Our target was a protein from Algoriphagus containing a response regulator receiver domain. The site was a largely hydrophobic helix face, together with the loops beside it.

The target sequence: MLTKNNIELILVDDDEILLMILERMFIKAAPNLTIRGFESGQNALSYLAKYPRKEDRFLLVDINLKDMTGWDFLSVIEETEDPSKIIMITSSVDSNNENMAKRHPNVINFFEKPITYSIVQEILQNIEEKVEKA

The starting design, a 92-residue minibinder: SRDSARDLRESLRDLLATRREAFREYLGFRRALRVFLAAQKAFDDSDGEDSEEAEDKLDETFDRFAEAHWAYEIAYDRFLRARRRFLDALRQ

Backbone model:
């Protein structure tokens, strides 16, 4: 599956339990993955500003964060020109959300909750494809 | 008006029903979490031949816990939407 040891997946969701669930699912599927969870958009942005990376960082971002929207988060990523690739997750089926995702060049995919093992595998495949093309 | 009062009563009924369901799902989720955490401790404490059985139990309880968490999240979202509709009805 993933063979590169320096890939970082950042999880941004205000639900601590969901972060734990996702971390366990991803680690089981990709043991070489470095995973970090943040309970707020601001904490994640602070981390990204302090530890800039270029090609091996991916963000899994919930649209509905308590301190900002996931779209607000994306706007800061774009303003600061952070190169991270972004995958959005949401609890709602909405063509507006899909259209918003298309407007953001760093967004590589968009998934509806719940995040199943099948979706975890699809996300890992997306990550592998982006790393191999870089 | 009479129609506004009926809308308010209906939205309040929905709010209370979804709140009850969200609370019920929360309790189920908390029970599944406790079972999973106990299985985690058993796995962490396991040695040698017992580790495979403990890991299988851990995986099973994790799956139940994750399912219960998703069920609670769905019920909570329904409650939040009902709350929004109730607040909108109050503004009328």

Every structure and outcome here was computed rather than measured, so real binding may differ.

The binder's second helix did most of the touching. Its F62 lay against target I21, R24 and M25, and its F65 against target I17, M20 and I21. Its H69 hydrogen-bonded to target D15, while its D59 and E73 formed salt bridges on either side. Each step edited the binder's parent sequence, meaning the best design up to that point.

We began with F29N/F62V/F65Y, which ranked far worse. Binder F29 had covered target I17, so three contacting phenylalanines changed at once, and the binder could no longer be placed reliably. Lost hydrophobic packing was the likely cause.

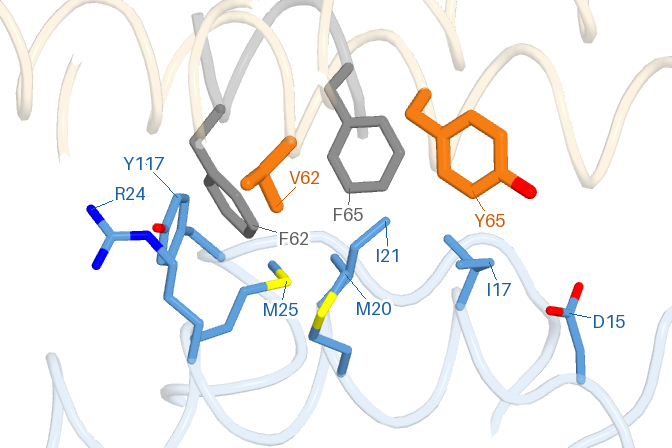
F62V and F65Y, with old side chains in gray and new ones in orange, near target I17, M20, I21, R24 and M25 in blue. In every panel, a dashed line is a polar contact in that particular model; the description keeps to bonds found in a majority of the models.

With F62V alone, computed binding also went down sharply, and no dependable complex emerged. Valine is hydrophobic but short, and probably could not span target I21, R24 and M25 as the ring had.

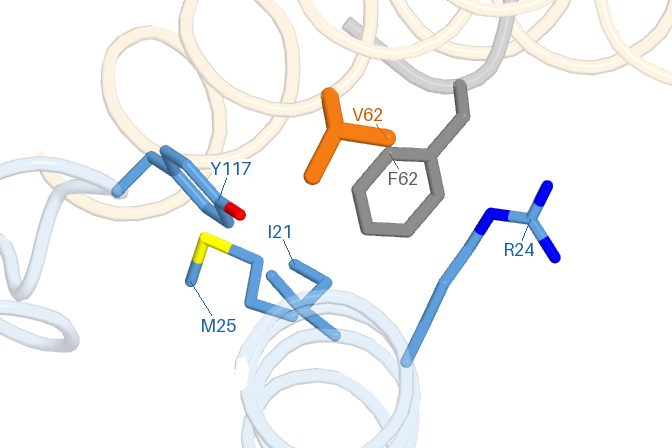
F62V beside target I21, R24, M25 and Y117.

F29V/D59L/F62Q ranked far worse too. Leucine removed the charge that had paired with target R24 and K28, glutamine put a polar amide in place of the ring at 62, and valine shortened position 29. Any of these could have left the placement uncertain.

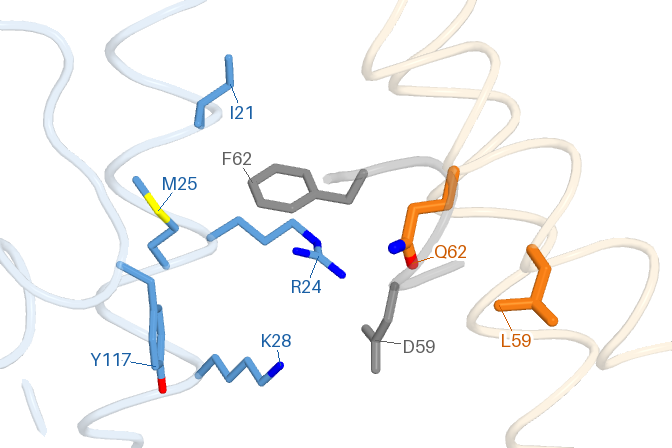
F62Q and D59L near target I21, R24, M25 and K28.

K57R left the ranking about level. Neither lysine nor arginine made lasting contact with the target, and the parent sequence stayed as it was.

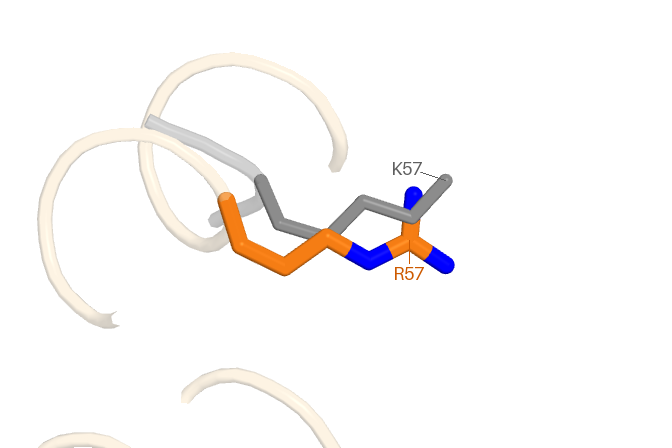
K57R, with no target residue near enough to draw.

The next step, L33V/H69L, sent computed binding far down. Binder L33 had no steady partner, whereas H69 had both bonded to target D15 and rested on target I17, L18 and I21. A leucine side chain cannot hydrogen-bond, which made that edit the likelier, though unproven, cause.

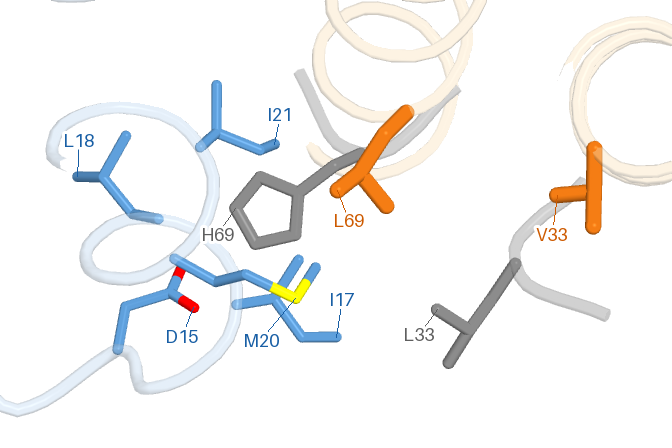
H69L and L33V near target D15, I17, L18, M20 and I21.

F65R/D77Q ranked much worse, with no trustworthy docking. Binder D77 had only grazed target S91, but F65 had faced three hydrophobic target side chains, presumably poor company for a charged arginine.

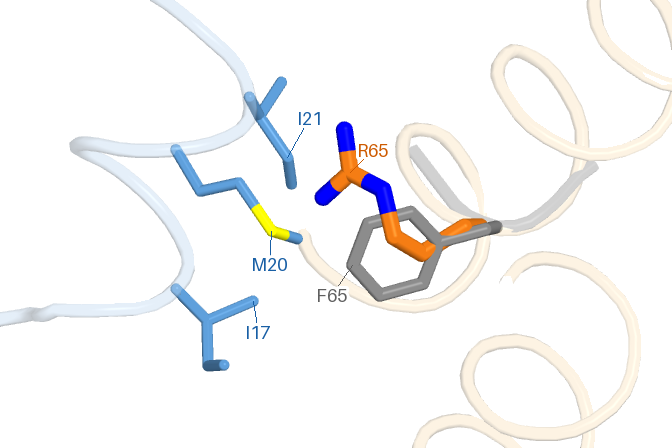
F65R, laid onto the parent's pose, with target I17, M20 and I21.

S46T made essentially no difference to the ranking. This binder loop position held no steady contact before or after, and the edit was not kept.

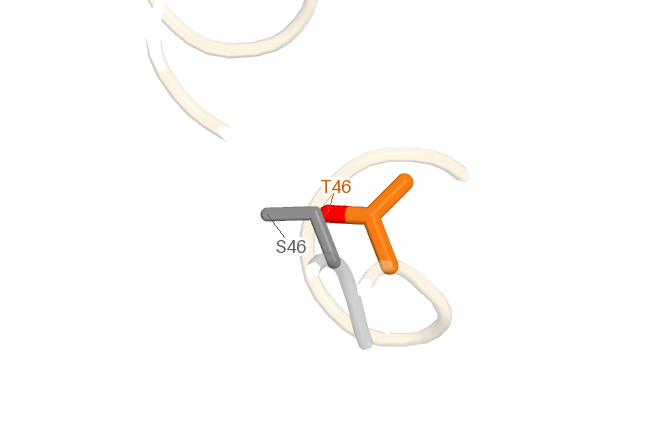
S46T, with no target residue within drawing distance.

With D63E/W70G/I74T, computed binding went up, and all three edits entered the parent sequence. The tryptophan had packed against target L18, K113, P114 and I115, while the new glycine and threonine merely brushed target P114. Binder position 63 lost its hydrogen bond to target Y117, and binder D59 its bridge to target K28. The contacts did not explain the gain, but the large ring was evidently dispensable in this combination.

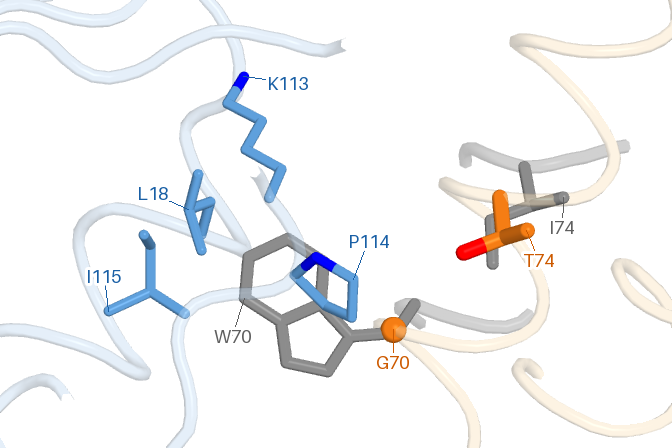
W70G and I74T near target L18, K113, P114 and I115.

G48S/F62Y/T74S ranked far below that new parent and gave no reliable complex. Binder positions 48 and 74 had little or no contact, so suspicion fell on the tyrosine, whose hydroxyl may have fitted badly against target I21 and M25.

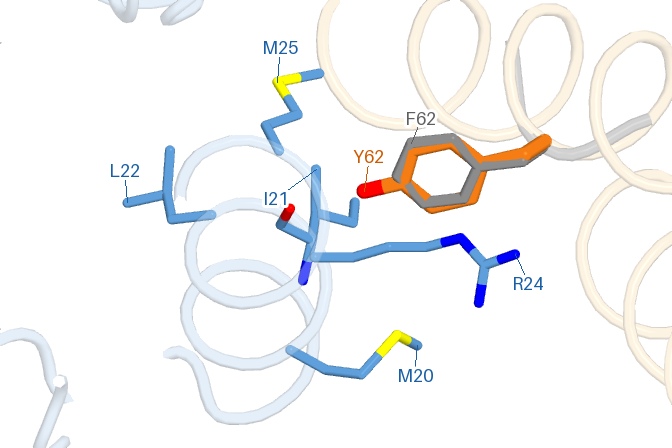
F62Y, laid onto the parent's pose, among target M20, I21, L22, R24 and M25.

After D77R, computed binding held roughly steady, and the parent sequence was retained. Aspartate and arginine both lay against target S91, suggesting that the sign of the charge mattered little there.

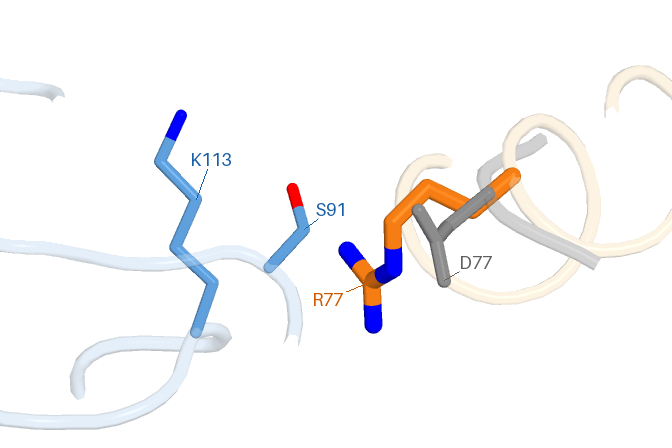
D77R beside target S91 and K113.

F36W/A66M/R81V drove computed binding steeply down. The three original residues had made only light contacts: binder F36 with target R24, A66 with target I21 and M25, and R81 with target S91 and S92. The larger tryptophan or methionine may have crowded the interface, but there was no credible pose to confirm it.

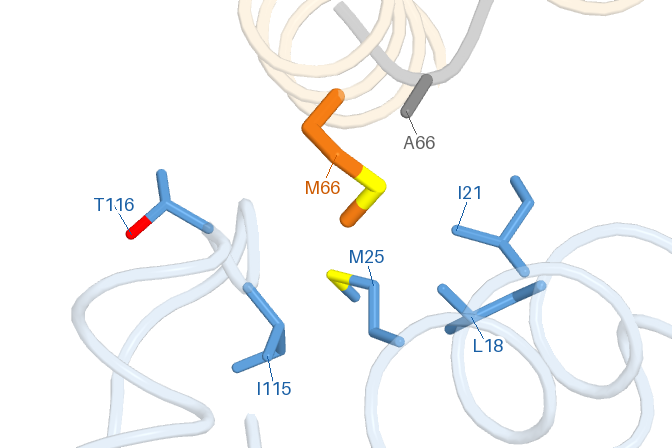
A66M near target L18, I21, M25, I115 and T116.

L37N/E73V/D77M ranked better and became the parent sequence. Binder E73 had formed a salt bridge with target K113, but had also sat near the negative charge of target D15. Valine gave up the bridge and only skimmed that aspartate. Methionine kept the packing on target S91, binder position 37 still had no steady partner, and binder D59 regained target K28. Removing two acids may have eased repulsion, although no edit was tested alone.

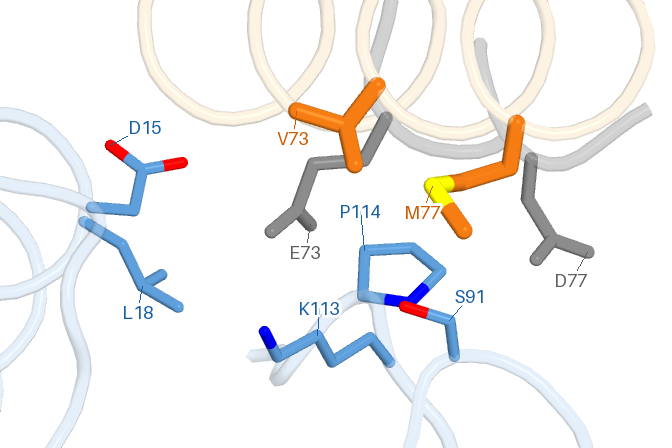
E73V and D77M near target D15, L18, S91, K113 and P114.

Computed binding went down with S1H/R6Q/M77Q. Binder positions 1 and 6 made no lasting contact either way, while glutamine at 77 touched target S91 more faintly than methionine had. That looser fit was a plausible reason.

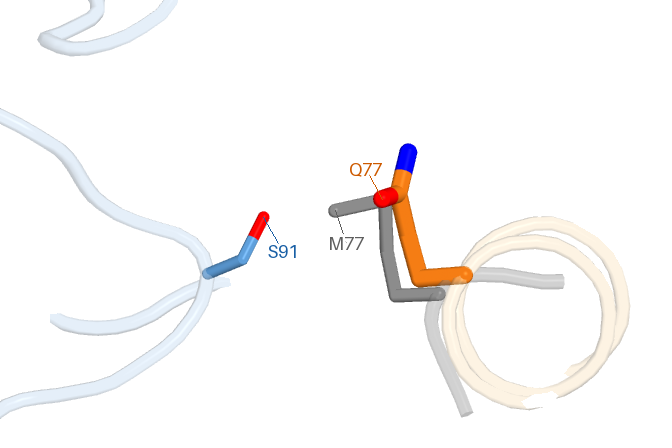
M77Q beside target S91.

F65L ranked better and was carried forward. Leucine only lightly met target M20 and I21, where the ring had packed on both and on target I17. Around it, however, binder L33 settled on target I17, F36 moved from target R24 to M20, and D59 gained a bridge to target R24, though binder A66 loosened from target I21. A smaller residue that was still hydrophobic apparently let its neighbours seat better.

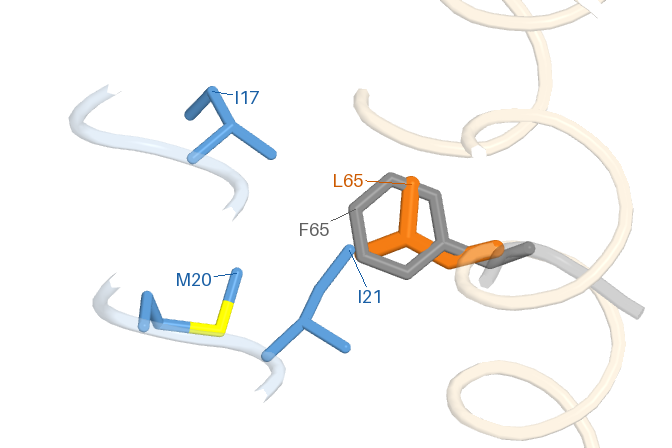
F65L facing target I17, M20 and I21.

Q40L/F62Y/E63L ranked far worse, leaving the binder's position unresolved. Binder Q40 and E63 had only grazed target R24 and K28, respectively. Tyrosine at 62 had now accompanied a large drop twice, with different partners, which strengthened the case against it without isolating it.

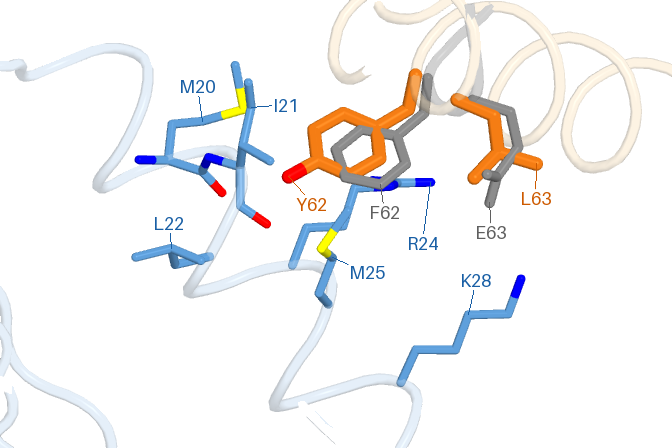
F62Y and E63L, laid onto the parent's pose, near target I21, R24, M25 and K28.

With L33W/F36L/E63D, computed binding again went far down, and no convincing complex formed. Binder L33 and F36 had been resting on target I17 and M20, so enlarging one and shrinking the other may have spoiled that fit. Binder E63 had scarcely reached target K28.

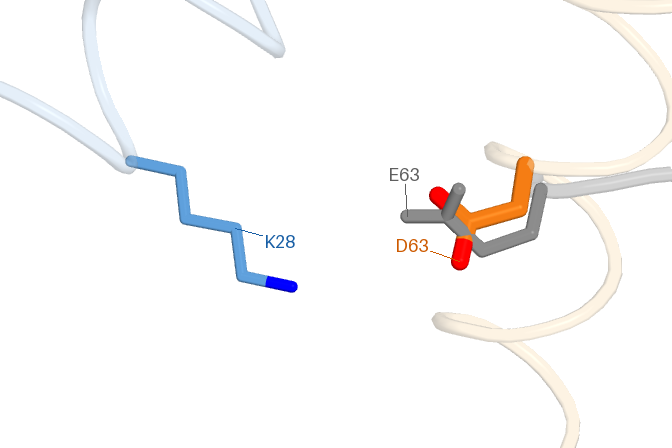
E63D, laid onto the parent's pose, with target K28.

A66V/L80D ranked better, and both edits were kept. Alanine had lightly touched target I21 and M25, and valine lightly touched target I21 and Y117. Binder position 80 had no steady contact in either form. Valine may have filled a small space, but the contacts offered no clear explanation.

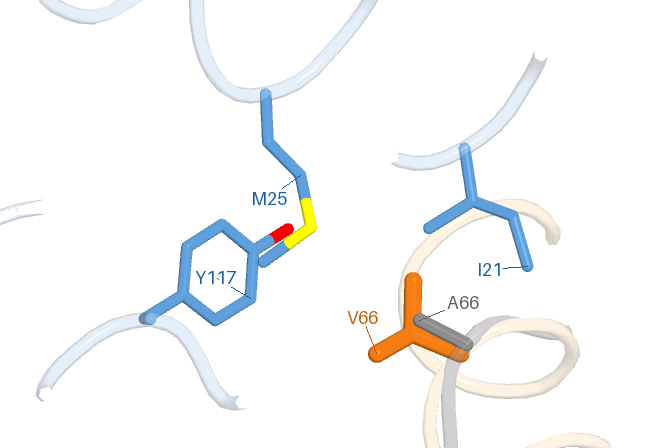
A66V near target I21, M25 and Y117.

That step gave the best design overall. It carried L37N/D63E/F65L/A66V/W70G/E73V/I74T/D77M/L80D, ranked far better than the start, and had a confidently predicted interface.

Its sequence: SRDSARDLRESLRDLLATRREAFREYLGFRRALRVFNAAQKAFDDSDGEDSEEAEDKLDETFERLVEAHGAYVTAYMRFDRARRRFLDALRQ

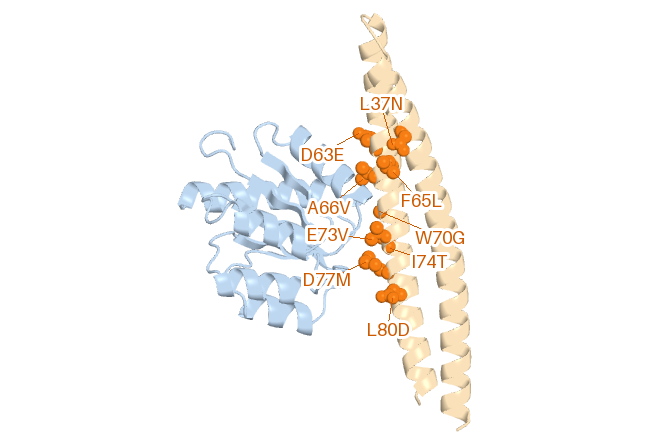
The whole final complex, with the target in pale blue, the binder in pale orange and side chains that differ from the start as orange spheres.

So what did this target want? The predictions favored hydrophobic cover over target I17, M20, I21 and M25. The clearest requirement was phenylalanine at binder position 62: valine alone was very costly, and every variant with glutamine or tyrosine there ranked far worse. At binder position 65, leucine outranked phenylalanine, while tyrosine and arginine appeared only in losing combinations. Binder F29, L33, F36 and L58 completed the packing, with H69 hydrogen-bonded to target D15 and D59 paired with target R24.

On the weaker evidence of combined edits, the predictions favored valine at binder positions 66 and 73 and methionine at 77, against target S91 and K113, and needed no large ring at 70. They argued for avoiding polar or charged groups on the hydrophobic patch, bulky replacements at binder positions 33 and 66, and an acid next to target D15.